A cysteine on a strand of a LytTR family transcriptional regulator from Bacteroides marks the site considered here, with a tyrosine and an isoleucine nearby and charged residues around them. The binder is a helical minibinder of 82 residues. All structures here are computer predictions, and every effect is calculated from the modelled interface rather than measured.

Target sequence: MFGIPAWTAILLWYHLQIVADTSLQTEKFTAPEVEKAAPLPQEESIDRITIKDGSRIHIIKVEDLLYIQACGDYATLVTSDGEYIKEQTMKNFETHLPADNFVRIHRSSIVNVTQISRVEQYGKETYQVTLKSGVKLRVSLSRYRLLKERLGI

Starting binder: SDYFSAEERREVLRLFRRMLRTLLQFDDPDDDDLQWMKNKLPQLIRNGARGLTKNRFAIYVRIFEKVVEKMMRKEAARAANQ

Structure prediction before any mutation:
Amino acid sequence: MFGIPAWTAILLWYHLQIVADTSLQTEKFTAPEVEKAAPLPQEESIDRITIKDGSRIHIIKVEDLLYIQACGDYATLVTSDGEYIKEQTMKNFETHLPADNFVRIHRSSIVNVTQISRVEQYGKETYQVTLKSGVKLRVSLSRYRLLKERLGI
Amino acid sequence: SDYFSAEERREVLRLFRRMLRTLLQFDDPDDDDLQWMKNKLPQLIRNGARGLTKNRFAIYVRIFEKVVEKMMRKEAARAANQ
Repeated sequence: MFGIPAWTAILLWYHLQIVADTSLQTEKFTAPEVEKAAPLPQEESIDRITIKDGSRIHIIKVEDLLYIQACGDYATLVTSDGEYIKEQTMKNFETHLPADNFVRIHRSSIVNVTQISRVEQYGKETYQVTLKSGVKLRVSLSRYRLLKERLGI
Repeated sequence: SDYFSAEERREVLRLFRRMLRTLLQFDDPDDDDLQWMKNKLPQLIRNGARGLTKNRFAIYVRIFEKVVEKMMRKEAARAANQ
């Protein structure tokens, strides 16, 4: 059954919802408020992360953070209490999280090394970490050396 | 309200199922964003979108749109090389 593919209809429907919501049109270029990640203050390292979710503000202690995983322009911050999403780059987190405890193990992943249960090789030049929670995260070959250094192995 | 009603959640779940069906048409095991969404959408569906805020819903849709756009560009580039 061809006509308009289903995903095209979904995107159009979603677009119409957004247009009705933001009123009216126009938006030629400026997506009005793609919130670019605000520059963080110049601090050596942070001990908490603020997440704004509509009318709610969540404050996440960095010590409770298990790992961060990027998708698109967003980072998912995974804690023992749940997941949170923030528009922020992995580079920003890598720069501002305590370097003793956080290692960027993949272009899309930063891990709290205190949460690592084991590091395994599961193929030639293929590595992963398993967290205490049981979660498994890939380690890129180029970042494996940094991980070993931070673990003292 | 920041949350969806039960009726609104049913519509959100229908959308998530359509989004997942769309993403399953792409096969790129090395694309981290595609794989993340392919894993995330089933979790959201299995949980019935419980506790999902409207803000997080909008973020998931924006991520989906960017992933689809990227996959379409990759397919167009592949076709041009043939």

Initially, binder residues D33 and W36 in helix 2 and I63 in helix 3 surround the target's cysteine, C71. Binder D32, K40 and K66 form salt bridges with target R107, E83 and D73, respectively.

The first variant changes T to K at position 53 and V to L at position 61, and is expected to reduce affinity sharply. In the starting binder, loop residue T53 hydrogen-bonds to target D53, while V61 in helix 3 rests against target Y14. The variant cannot be placed reliably on the target. Lysine may be too long to replace threonine's close hydrogen bond despite its complementary charge, but either change could be responsible.

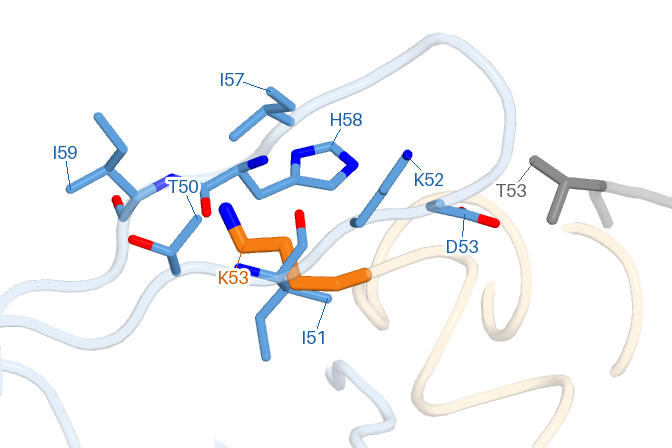
T to K at position 53, overlaid on the earlier pose, with the old side chain gray, the new one orange and target residues including K52 and D53 blue. Throughout, dashed lines are the polar contacts of just the one model drawn; the text follows the consensus of the predictions, so the two can differ.

Changing L to F at position 15 and E to A at position 65 is expected to enhance affinity. Binder L15 in helix 1 touches target I10, and binder E65 in helix 3 touches target Y14, but neither replacement holds a consistent contact. The binder shifts, and its V61 also leaves target Y14. These contacts do not explain the gain. Both changes are kept in the best design so far.

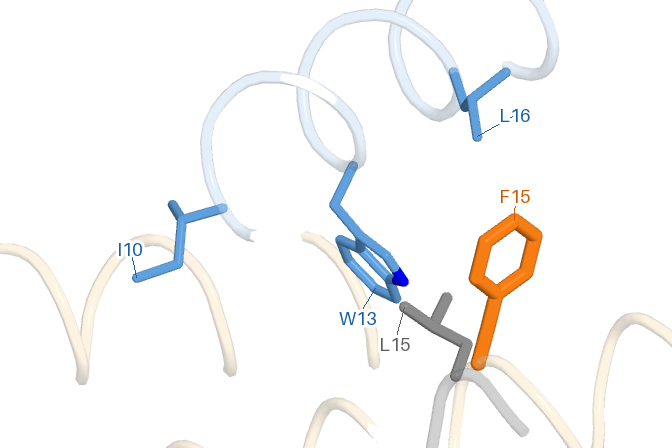
L to F at position 15, with target I10, W13 and L16.

On that background, W to F at position 36 is expected to enhance affinity, and is carried forward. The helix 2 tryptophan now contacts only target C71, whereas phenylalanine reaches both Q69 and C71. As the pose adjusts, binder D32 settles against target S108 and binder R62 against target H15. The smaller ring may let the helix sit more snugly on the strand.

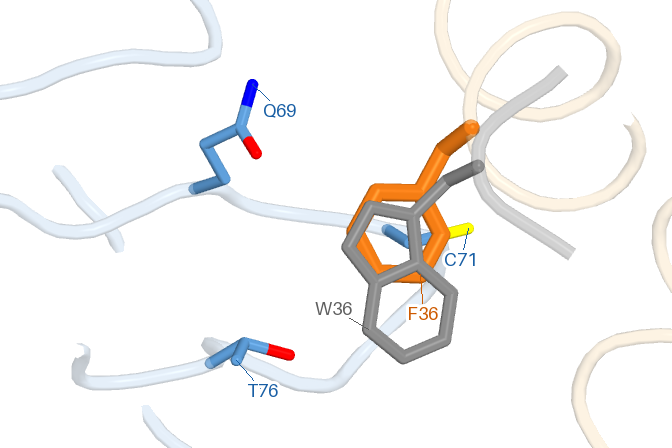
W to F at position 36, with target Q69, C71 and T76.

Reverting F to L at position 15 leaves predicted affinity about the same. In the current pose, the phenylalanine lies against target W7, I10 and Y14. Leucine has no lasting partner, and the shifted binder loses the contact between its R62 and target H15. The ring's packing on this target helix therefore seems dispensable, although F15 stays in the design.

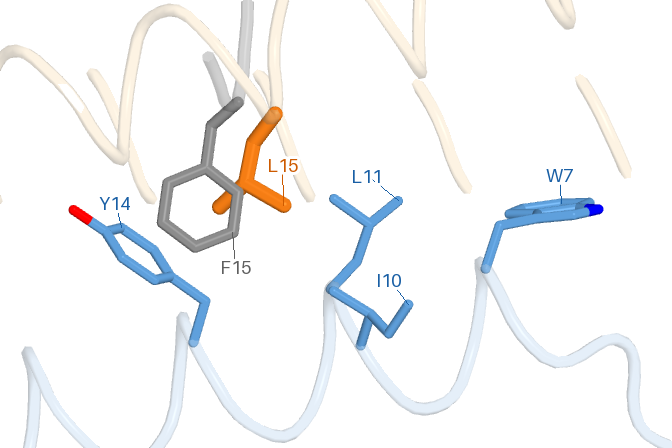
F to L at position 15, with target W7, I10, L11 and Y14.

With D to Q at position 33, a large reduction in affinity is expected. Both side chains touch target C71 from helix 2, but only aspartate hydrogen-bonds to the backbone of target G72. A short carboxylate probably suits this loop because a backbone partner has little freedom to adjust. Aspartate is retained.

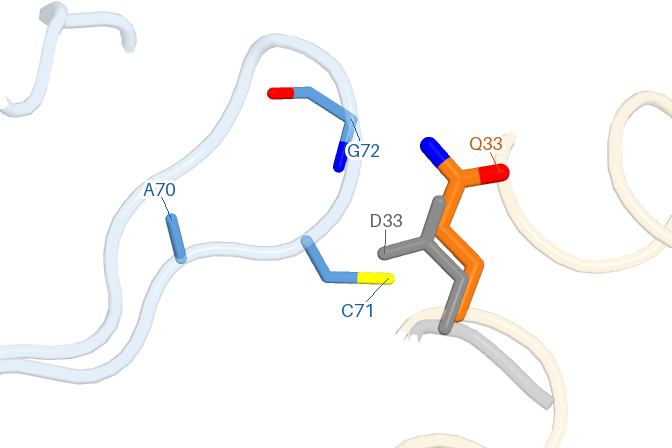
D to Q at position 33, with target A70, C71 and G72.

The next variant combines Q to I at position 25 with F to W at position 64, and is expected to leave affinity essentially unchanged. In helix 1, binder Q25 grazes target F2, while isoleucine finds no regular contact. In helix 3, tryptophan turns a marginal contact with target L11 into firmer packing. The added hydrophobic bulk brings no evident net benefit, and neither change is kept.

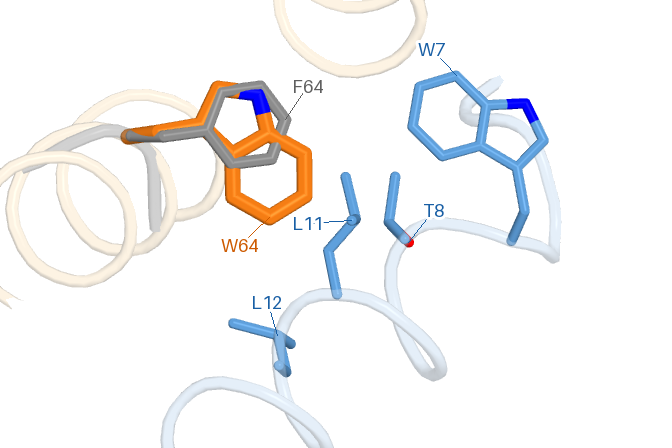
F to W at position 64, with target W7, T8, L11 and L12.

Changing I to R at position 63 is expected to reduce affinity greatly. The helix 3 isoleucine nestles against target C71 and Y74, and with arginine no dependable pose emerges. The likely cost is burying a long, charged side chain against a largely nonpolar surface. The variant is set aside.

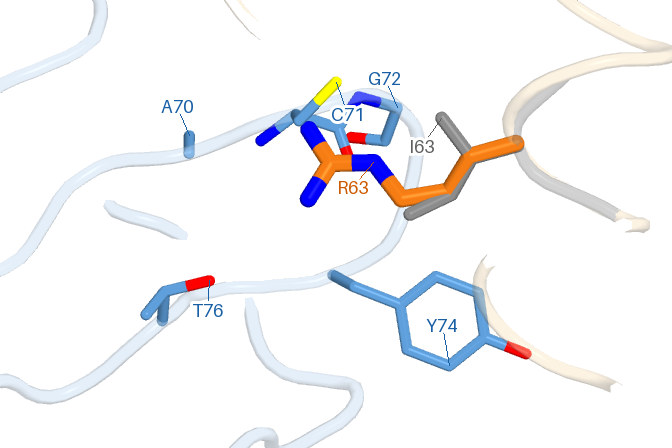
I to R at position 63, overlaid on the earlier pose, with target C71, Y74 and T76.

Reduced affinity is predicted for R to M at position 56. Arginine in helix 3 lies along target D53, whereas methionine only brushes target D53, E83 and I85. Looser packing and the loss of positive charge near acidic residues may both contribute, even though the arginine forms no modelled salt bridge. The binder keeps R56.

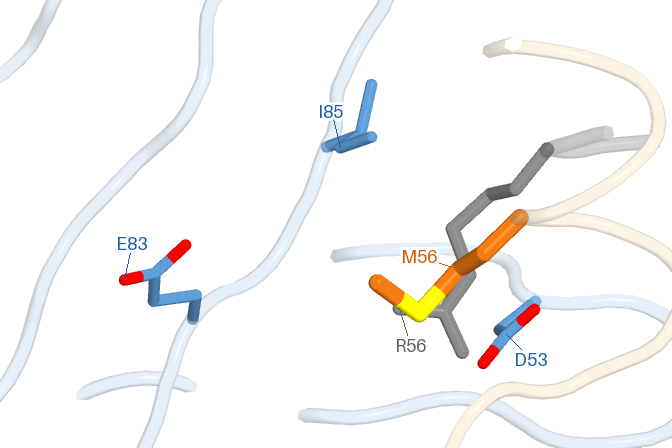
R to M at position 56, with target D53, E83 and I85.

Together, F to Y at position 4 and F to S at position 57 make little difference to expected affinity. Neither ring at loop position 4 engages the target consistently. In helix 3, serine gives up phenylalanine's contacts with target Y14 and I18, and binder R62 leaves target H15 as the pose moves. Packing on this helical part of the target again appears expendable. Neither change is adopted.

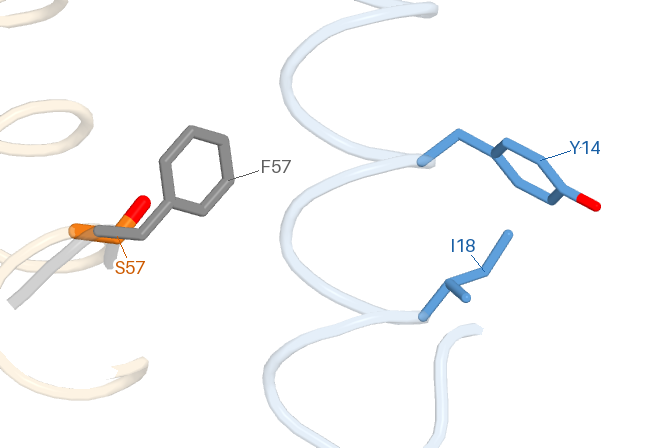
F to S at position 57, with target Y14 and I18.

Changing F to L at position 36 is expected to reduce affinity substantially. Leucine touches the same target residues, Q69 and C71, although the pose shifts. The partners alone cannot account for the loss, but a flat aromatic ring may cover this strand better than a branched side chain. Phenylalanine remains.

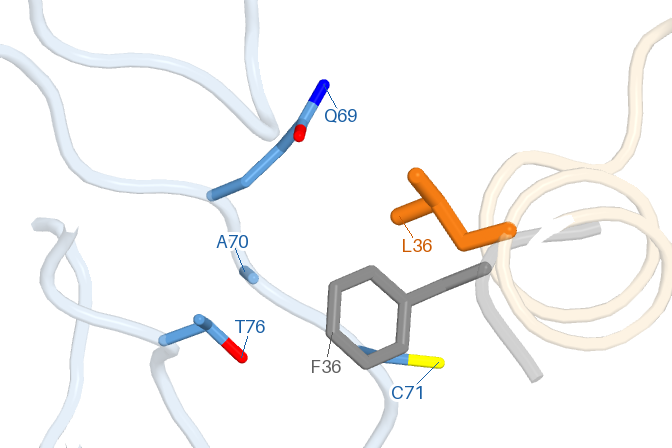
F to L at position 36, with target Q69, A70, C71 and T76.

A variant with D to L at position 33 is expected to reduce affinity and is not kept. Leucine rests on target C71 and G72 but cannot make aspartate's hydrogen bond to the G72 backbone. In the altered pose, binder D2 gains packing against target S55, while binder D32 loses its packing against target S108. Nonpolar contact may partly offset the missing bond, which would explain why leucine fares less badly than glutamine.

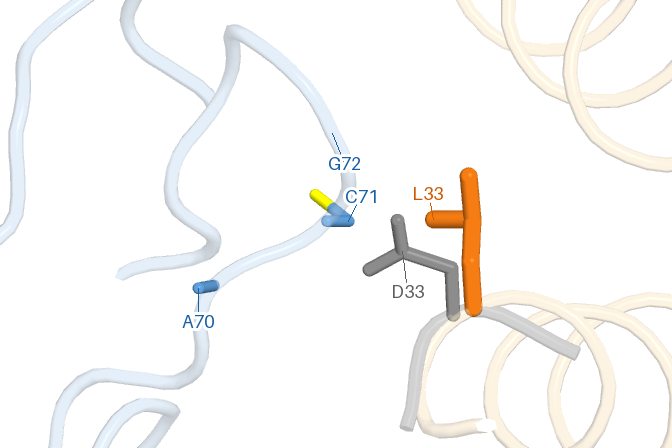
D to L at position 33, with target A70, C71 and G72.

Pairing D to E at position 33 with V to R at position 61 reduces predicted affinity. Glutamate preserves the contact with target C71 and the bond to the G72 backbone. Arginine, however, trades valine's packing against target L11 and H15 for a glancing contact with target T22. The binder moves, its D32 and R62 losing their packing against target S108 and H15, respectively. Either the longer acid or the new positive charge could be at fault, and both are dropped.

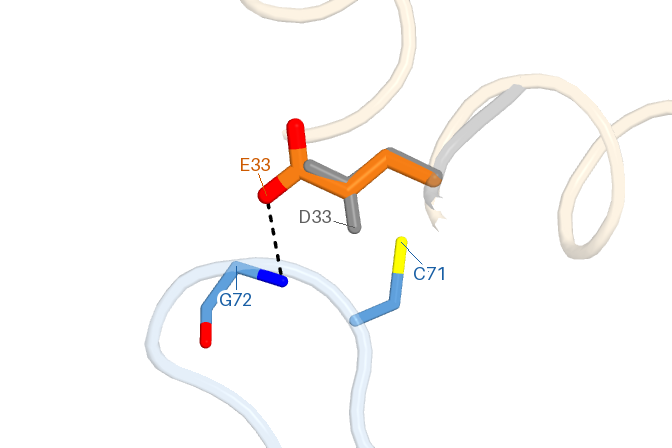
D to E at position 33, with the old binder overlaid on the new pose beside target C71 and G72.

For F to R at position 36, the expected reduction in affinity is steep. Arginine maintains the contacts with target Q69 and C71 and adds hydrogen bonds to target S108 and the A70 backbone, but brings its charge close to target R138. Elsewhere, binder R56 bonds to the backbone of target E83, and binder D32 stops packing against target S108. Repulsion and loss of the ring plausibly outweigh the new bonds, so the binder keeps F36.

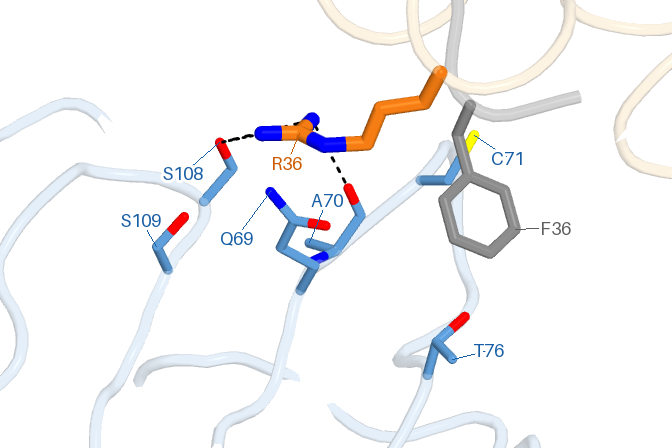
F to R at position 36, with target Q69, A70, C71 and S108.

Changing I to M at position 63 is expected to enhance affinity. Like isoleucine, methionine lies against target C71 and Y74, but the pose shifts and binder F36 now also reaches target T76. A flexible, unbranched side chain may preserve nonpolar contact while letting neighboring residues settle. This variant becomes the best design so far.

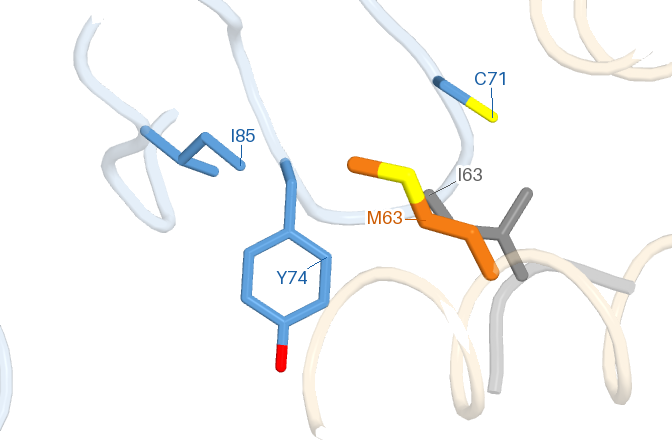
I to M at position 63, with target C71, Y74 and I85.

Combining D to T at position 2 with M to W at position 63 is expected to reduce affinity severely. Binder loop residue D2 hydrogen-bonds to target S55 and forms a salt bridge with target R56, while binder M63 covers target C71 and Y74. The variant's placement is too uncertain to assign contacts. Threonine cannot supply the salt bridge and tryptophan may crowd the site, but their effects cannot be separated. Neither is retained.

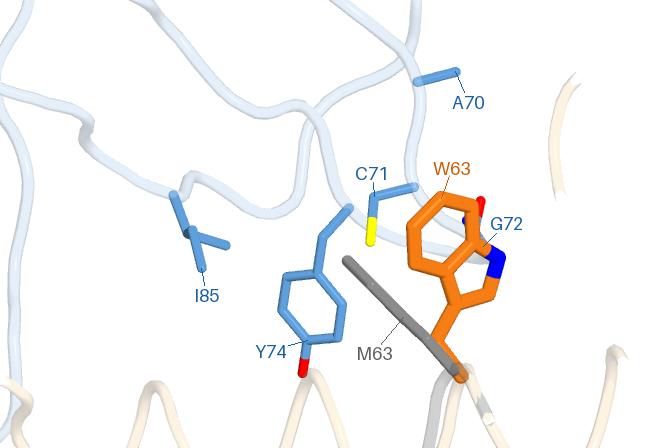
M to W at position 63, with target C71, Y74 and I85.

With F to V at position 26 and K to Y at position 40, predicted affinity is much reduced. Loop position 26 has no persistent target contact with either side chain. In helix 2, tyrosine replaces lysine's salt bridge to target E83 with a hydrogen bond and packing. The shifted binder brings its T22 onto target T8 and its F64 onto target L11, but its D32 loses a salt bridge to target R138. The lost charge pairs offer a likely explanation, though valine might also disturb the binder's fold. Both changes are discarded.

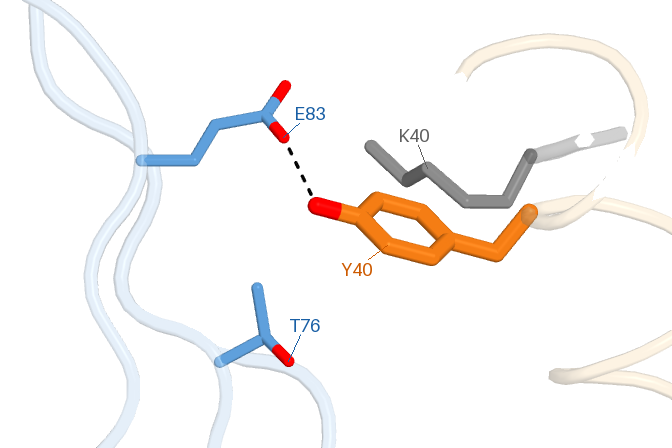
K to Y at position 40, with target T76 and E83.

The best design overall carries L to F at position 15, W to F at position 36, I to M at position 63 and E to A at position 65. Its interface is predicted with confidence, and the changes together are expected to enhance affinity greatly over the start.

Final binder: SDYFSAEERREVLRFFRRMLRTLLQFDDPDDDDLQFMKNKLPQLIRNGARGLTKNRFAIYVRMFAKVVEKMMRKEAARAANQ

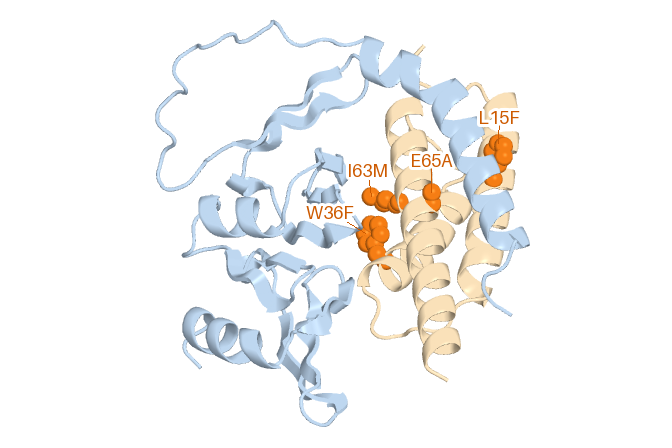
The final complex, with the target pale blue, the binder pale orange and side chains that differ from the start as orange spheres.

Against this target, the predictions favor well-fitted nonpolar side chains around C71. Phenylalanine at binder position 36 covers target Q69, C71 and T76, and is preferred to tryptophan, leucine or arginine. Methionine at position 63 suits target C71 and Y74 better than isoleucine; arginine is best avoided there, and possibly tryptophan too. Beside them, aspartate at position 33 supplies a short hydrogen-bonding group for the target's G72 backbone.

Around this center, the predictions favor complementary polar residues: binder R56 beside target D53 and, on the less direct evidence of paired changes, binder T53 at target D53, binder K40 at target E83 and binder D2 at target R56. Binder D32 and K66 also form salt bridges, though neither is varied. Packing against the target's helical region seems more forgiving, and extra hydrogen bonds appear a poor trade when they cost a well-seated ring and bring like charges together.